Side-chain swaps in a minibinder against a Clostridium MarR family regulator

The target, a MarR family transcriptional regulator from Clostridium: MSDINLIDISKKLFSLLMSIHGKAFNPNEFAKGHCIPPSHIKVIFYLHGHDSASVSEIGKKLYISKPNMTPIIDKLVNEGFVTRYEDPNDRRVLRVKLSEKSIIFLDEVKENITKQFVSKLSVLDESELMELSNSADTIKNILSKLS

The starting binder, 87 residues long: DEEVEEIVKGFRDSLIFPGFMSEEDLEEYIKLLKGELKVFQILLKLLEKRGDPEDEFKIKLAKGTIEVLKDVIKDVEAFLERKKARQ

Backbone model:
């Protein structure tokens, strides 16, 4: 009985953690508002956190195949979001970095993230918000004991 | 397994990192990610100790999720160090 309960609890925690990550920021929702496909937005976000990267590195990290990476990078270059260049140390390696247009775009993203989250929460009434806040504190406390 | 890979890919996508967080928020995020990593490591140990062949899918999923979390924690830690260096 205790082993069954423990595994059942573990499955619930797994499902909860996967669900929470999907609710905090959704590239699909942001893509709809800005007419940029989610895969293309993920490349821009990756480059923001890494300054520059090879095309193959991006594909590996984002789980995008090499054939699918080429049209994504081509579109981002053509629309002025990224600059493509040869690696100074190995001309066979293509690297990409963000353009100034992408920096401006990311500033817009930053301004909208809080608005999106507040909008999602605004459908909850006061009782639900209090329960959510208390539950979040409880979960954070328990998770901190495991780290 | 293609099904495990799709779920793990979805999990990685859910760990958005656009670089807007403060140093304090990044430190808290790293702590939470490490806590989540521990949860999946415990789950993996429980499933492997039990040894039920029906758990093979969940074992593969836990292993993939653990690798994603380790990679993301490393990326977020590296970003935090760069942010501190610019300050």
């Amino acid at each position: 009985m205790s082993d069954i309960n423990l595994i059942d609890i573990s499955k619930k925690l797994f499902s909860l953690l996967m669900s929470i990550h999907g609710k905090a920021f959704n590239p699909n929702e942001f893509a709809k508002g800005h007419c940029i496909p989610p895969s293309h937005i993920k490349v821009i976000f990756y480059l923001h956190g890494h300054d520059s990267a090879s095309v193959s590195e991006i594909g590996k990290k984002l789980y995008i195949s090499k054939p699918n990476m080429t049209p994504i990078i081509d579109k981002l270059v053509n629309e002025g979001f990224v600059t493509r260049y040869e690696d100074p140390n190995d001309r066979r390696v293509l690297r990409v970095k963000l353009s100034e247009k992408s920096i401006i775009f990311l500033d817009e993203v930053k301004e909208n993230i809080t608005k999106q989250f507040v909008s999602k929460l605004s459908v909850l009434d006061e009782s639900e918000l209090m329960e959510l806040s208390n539950s979040a504190d409880t979960i954070k406390n328990i998770l901190s004991k495991l780290s | 397994d293609e099904e495990v890979e799709e779920i793990v890919k979805g999990f990685r996508d859910s760990l958005i990192f656009p670089g807007f967080m403060s140093e304090e928020d990044l430190e808290e995020y790293i702590k939470l990610l490490k806590g989540e990593l521990k949860v999946f490591q415990i789950l993996l140990k429980l499933l492997e100790k039990r040894g039920d062949p029906e758990d093979e899918f969940k074992i593969k999923l836990a292993k993939g999720t653990i690798e994603v979390l380790k990679d993301v924690i490393k990326d977020v830690e590296a970003f935090l160090e760069r942010k501190k260096a610019r300050q």

The site is mostly helical, mixing nonpolar target residues such as Phe14, Leu17 and Met18 with lysines and a few loop residues. The binder meets it with three helices and a loop. Every structure and outcome here is a computational estimate, and none has been measured. Each round makes one swap in the binder and is compared with the parent, the best design so far.

Q: What happens when Asp71, in helix 3, goes to Gln?

A: Predicted binding is reduced. Asp71 forms a salt bridge with target Lys61, which neutral glutamine cannot do. The lost charge may be the cause, but the variant cannot be placed reliably on the target.

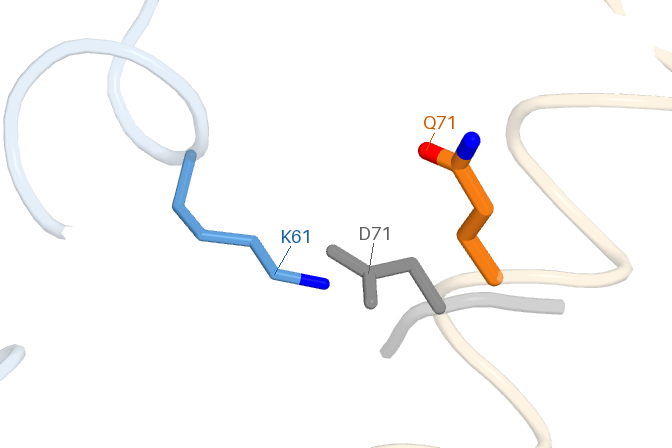
Asp71 to Gln near Lys61, with the old side chain gray, the new one orange and target residues blue. These views use one predicted model apiece and draw its polar contacts as dashes; some don't hold up in repeat predictions, and the text doesn't count them.

Q: How does Lys38 to Phe fare in helix 2?

A: It reduces predicted binding. Lys38 rests against target Leu146, seemingly a natural partner for phenylalanine. A rigid ring may fit less well than a flexible chain, though the variant's position is too uncertain to tell.

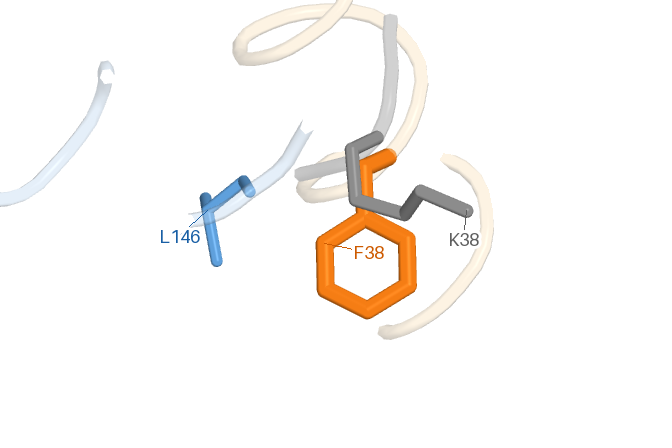
Lys38 to Phe beside target Leu146.

Q: What about Arg12 to Leu, in helix 1?

A: Predicted binding is reduced. Arg12 hydrogen bonds to the backbone of target Lys61 and lies against Tyr63. Leucine is shorter and its side chain cannot donate that bond, a plausible explanation, although no trustworthy arrangement emerges.

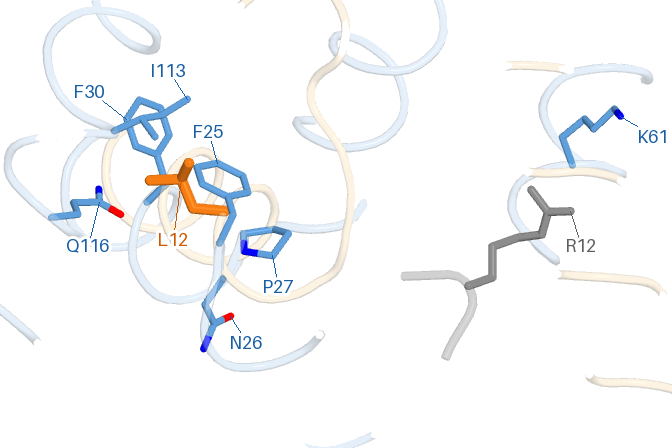
Arg12 to Leu, laid onto the parent's pose, with target residues including Phe25, Pro27 and Lys61.

Q: What does Lys58 to Tyr do in helix 3?

A: Predicted binding is greatly improved. Lys58 lies against target Lys11, a like charge. Tyrosine keeps that contact and also reaches target Phe14, so it probably helps by both removing repulsion and adding aromatic packing. Binder Lys31, Leu32 and Lys34 also pick up target Ser144, Lys140 and Ser147, respectively. Tyr58 joins the parent.

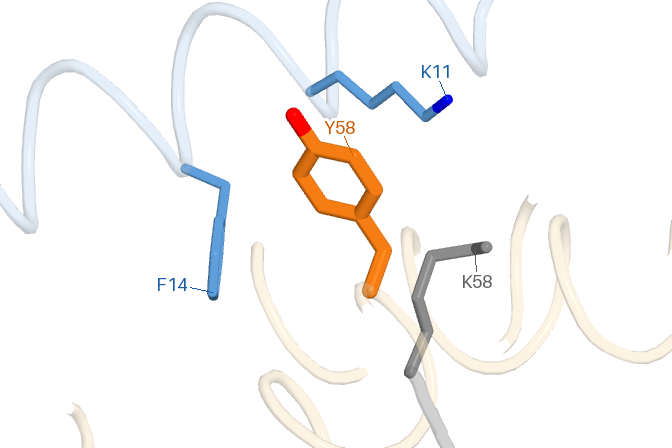
Lys58 to Tyr with target Lys11 and Phe14.

Q: Where does Glu28 to His, in helix 2, lead?

A: To sharply reduced predicted binding. Glu28 makes a salt bridge with target Lys140, and histidine has no negative charge to offer. That is the likely problem, though the model cannot settle on a placement.

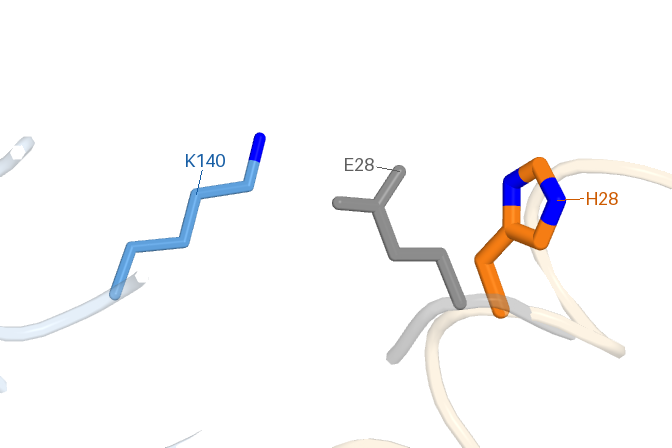
Glu28 to His near target Lys140.

Q: What follows from Leu43 to Ala, in helix 2?

A: Predicted binding is reduced. Leu43 sits against target Ser10, Lys11 and Phe14, whereas alanine only grazes Ser10. Binder Phe40 and Thr65 also lose target Met18, and binder Pro18 loses target Phe45. Leucine's bulk appears to fill space that a methyl group leaves open.

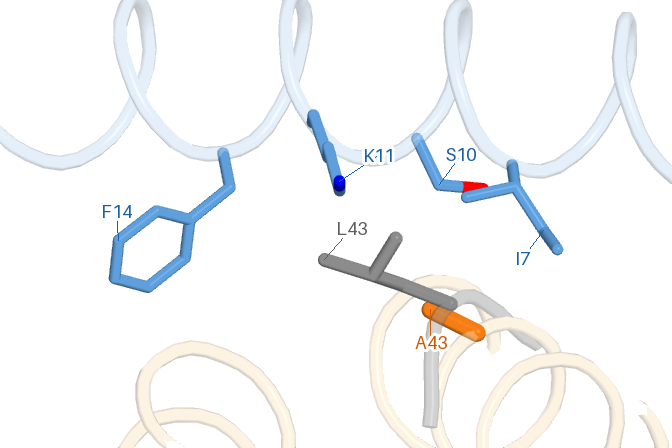
Leu43 to Ala with target Ile7, Ser10, Lys11 and Phe14.

Q: How does Leu15 to Phe, in helix 1, compare?

A: Predicted binding is essentially unchanged. Either side chain leans on target His21. Binder Phe17 and Arg82 gain target Phe45 and His50, while binder Ile16, Pro18 and Phe20 lose target Leu62, Phe45 and Leu106, respectively. These shifts may cancel, and the parent keeps leucine.

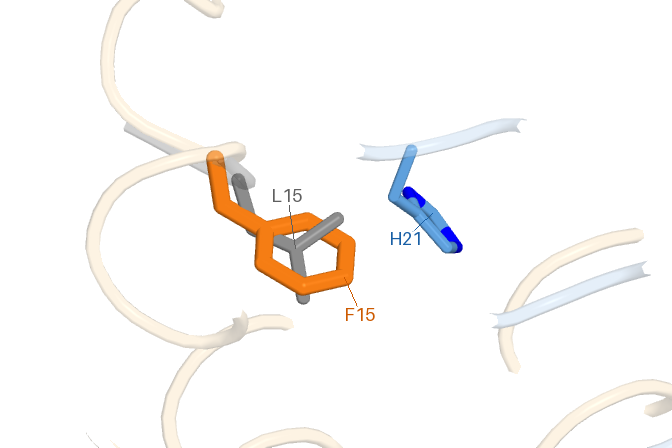
Leu15 to Phe beside target His21.

Q: What is the effect of Thr65 to Gly, in helix 3?

A: Predicted binding is improved. Thr65 touches target Met18, while glycine makes no consistent contact. Binder Val39 now meets target Leu17 and binder Ala62 meets target Phe14, although binder Phe11 loses target His21. Glycine usually destabilizes helices, but here removing a branched side chain may let its neighbors settle closer. Gly65 is carried forward.

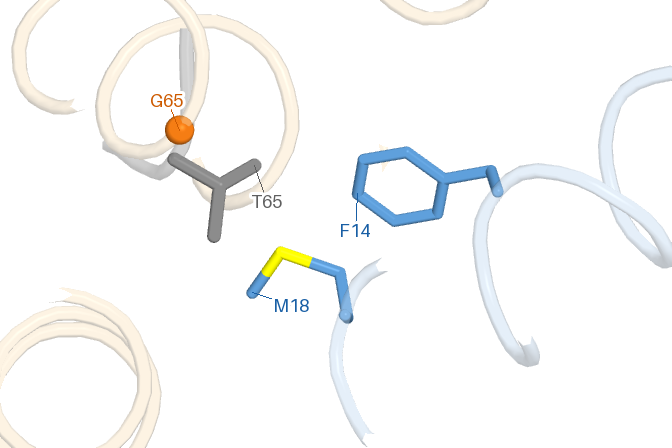
Thr65 to Gly with target Phe14 and Met18.

Q: And Ile7 to Tyr, in the binder's first helix?

A: Predicted binding stays about the same. Both residues merely brush target Met18, suggesting a peripheral position where a ring finds little to do. The parent keeps isoleucine.

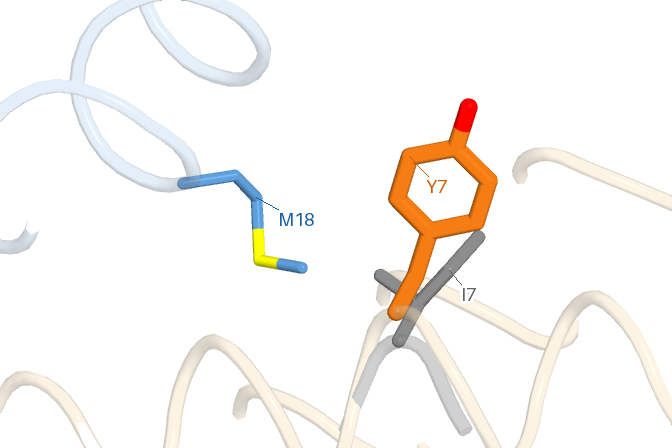
Ile7 to Tyr near target Met18.

Q: What happens with Phe20 to Ile, in the loop?

A: The swap reduces predicted binding. Phe20 nestles among target His48, Leu106, Val109, Lys110 and Ile113, and isoleucine retains only Lys110. Target Phe45 also trades binder Pro18 for Phe17. Both side chains are hydrophobic, so the ring's reach and shape probably make the difference.

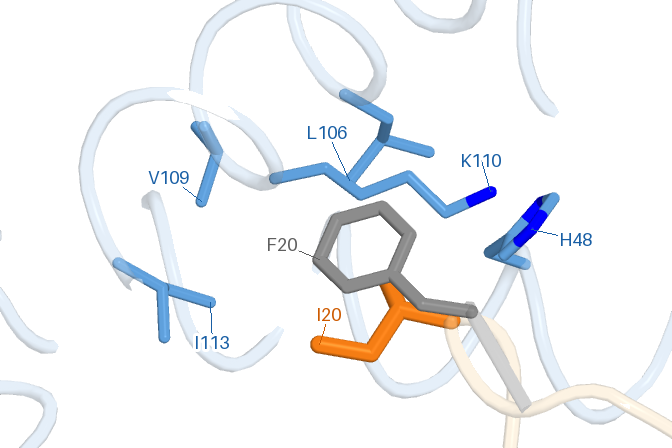
Phe20 to Ile with target His48, Leu106, Val109, Lys110 and Ile113.

Q: How does Arg82 to Glu play out in helix 3?

A: Predicted binding is reduced. In this parent, Arg82 hydrogen bonds to the backbone of target Gly49 and forms a salt bridge with Asp51. Glutamate only skims Gly49. It cannot replace either bond, and Asp51 may repel it.

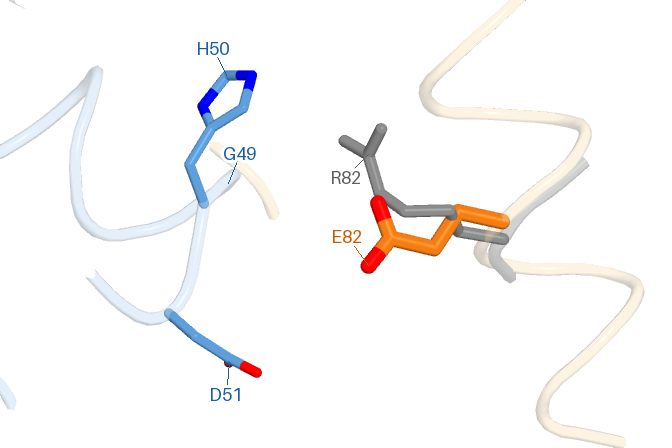
Arg82 to Glu with target Gly49, His50 and Asp51.

Q: What does Leu47 to Lys do in helix 2?

A: Predicted binding is greatly reduced. Leu47 has only glancing contact with target Ile7 and Lys11, and the variant has no dependable placement, so contacts do not explain a drop this large. Repulsion from Lys11 or disturbed packing within the binder could contribute.

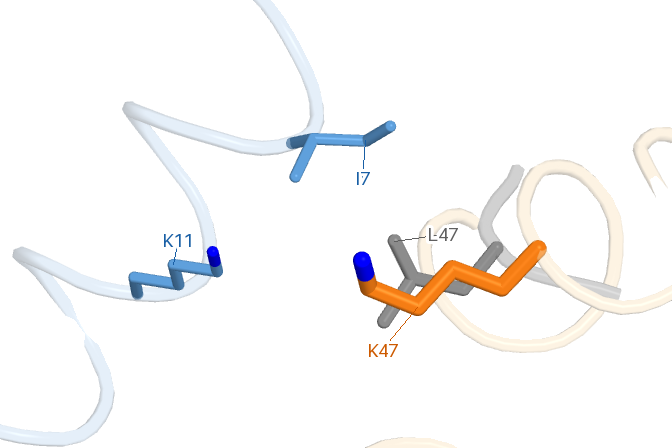
Leu47 to Lys near target Ile7 and Lys11.

Q: What comes of Leu32 to Tyr, also in helix 2?

A: Predicted binding is reduced. Leu32 fits against target Lys140 and Leu143, but tyrosine keeps only Lys140. The long, flat ring seems to match this spot less well than compact leucine.

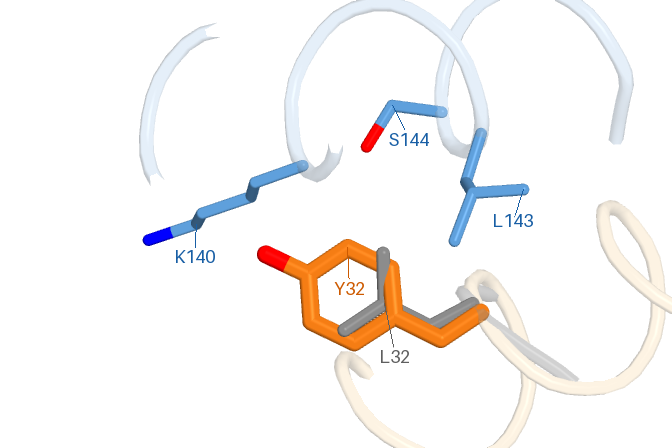
Leu32 to Tyr with target Lys140, Leu143 and Ser144.

Q: Back at position 28, what about Glu28 to Arg?

A: Predicted binding is sharply reduced. The salt bridge to target Lys140 disappears, and arginine finds no lasting partner. Binder Pro18, Lys31 and Leu32 also lose target Phe45, Ser144 and Lys140, respectively. Histidine and arginine both remove the negative charge, which points to that charge as what matters.

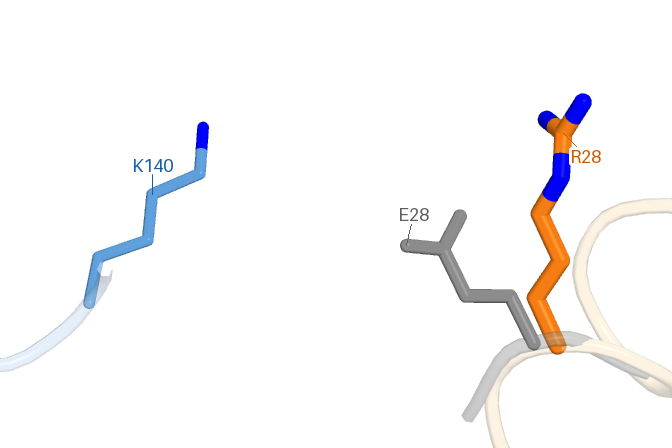
Glu28 to Arg near target Lys140.

Q: How does Phe79 to Leu fare in helix 3?

A: Predicted binding is effectively unchanged. Phe79 covers target Gly49, which leucine hardly reaches, while binder Arg12 regains its hydrogen bond to the target's Lys61 backbone. Either the ring contributes little or the two changes offset each other. Phe79 stays.

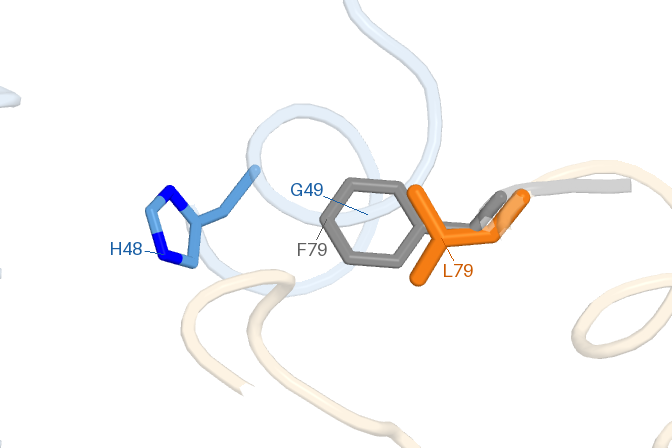
Phe79 to Leu with target His48 and Gly49.

Q: What is the result of Ile16 to Leu, in helix 1?

A: Predicted binding is improved. Ile16 contacts target Lys42, Phe45 and Leu62, while leucine only lightly touches Lys61 and Leu62. Nearby, binder Phe17 gains target Phe25 and Pro27, and binder Arg12 recovers its bond to the Lys61 backbone, though binder Pro18 loses target Phe45. Moving the branch point away from the backbone may let this stretch sit better, so the gain appears indirect. Leu16 joins the parent.

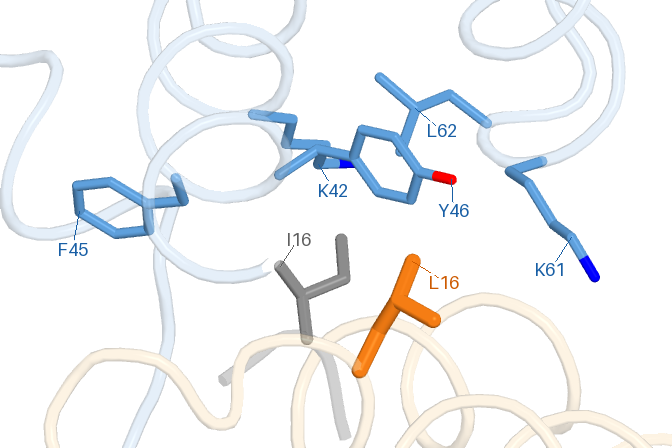
Ile16 to Leu with target Lys42, Phe45, Tyr46, Lys61 and Leu62.

Q: What about Arg86 to Lys, at the end of helix 3?

A: Predicted binding holds about level. Both residues form a salt bridge with target Asp51, so either positive side chain seems to serve. The parent retains arginine.

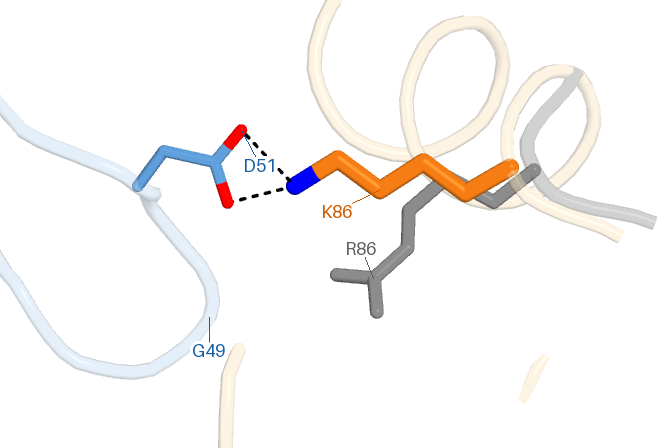
Arg86 to Lys with target Gly49 and Asp51.

Q: What does Leu15 to Phe do in a parent that now has Gly65 and Leu16?

A: Predicted binding is reduced. The contact with target His21 persists, but binder Arg12 loses its bond to target Lys61, and binder Phe17 loses target Phe25 and Pro27. The ring shifts neighboring contacts in both parents. Earlier that was neutral, but here it seems to undo the gains that came with Leu16.

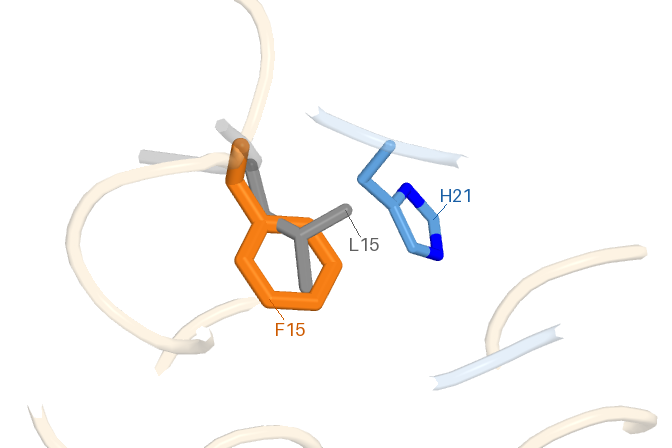
Leu15 to Phe against target His21.

The best design carries Lys58 to Tyr, Thr65 to Gly and Ile16 to Leu. Its modelled interface is confident, and its predicted binding is greatly improved over the start.

Its sequence: DEEVEEIVKGFRDSLLFPGFMSEEDLEEYIKLLKGELKVFQILLKLLEKRGDPEDEFYIKLAKGGIEVLKDVIKDVEAFLERKKARQ

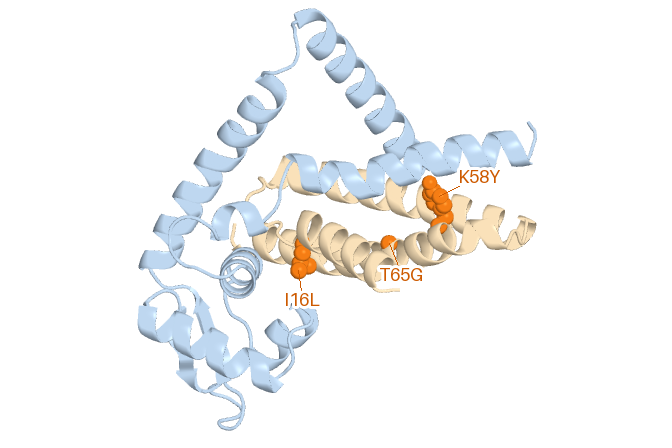
The final complex, with the target pale blue, the binder pale orange and side chains that differ from the start as orange spheres.

What does this target want from a binder? The predictions favor well-fitted hydrophobic side chains: Tyr58 and Leu43 against target Lys11 and Phe14, Leu32 against target Leu143, and the Phe20 ring among target Leu106, Val109 and Ile113. Binder Phe17 and Phe40 also pack broadly, though neither is tested. Glycine at 65 and leucine at 16 appear to help their neighbors pack.

The predictions also favor complementary polar groups: acids at binder positions 28 and 71 for target Lys140 and Lys61, arginine at 12 for the Lys61 backbone, and positive side chains at 82 and 86 near target Asp51. Positions 7 and 79 tolerate the alternatives tried. Above all, they argue against losing the acid at 28 or putting lysine at 47, and also against shrinking 20 or 43 and placing rings at 32, 38 or, in the final design, 15.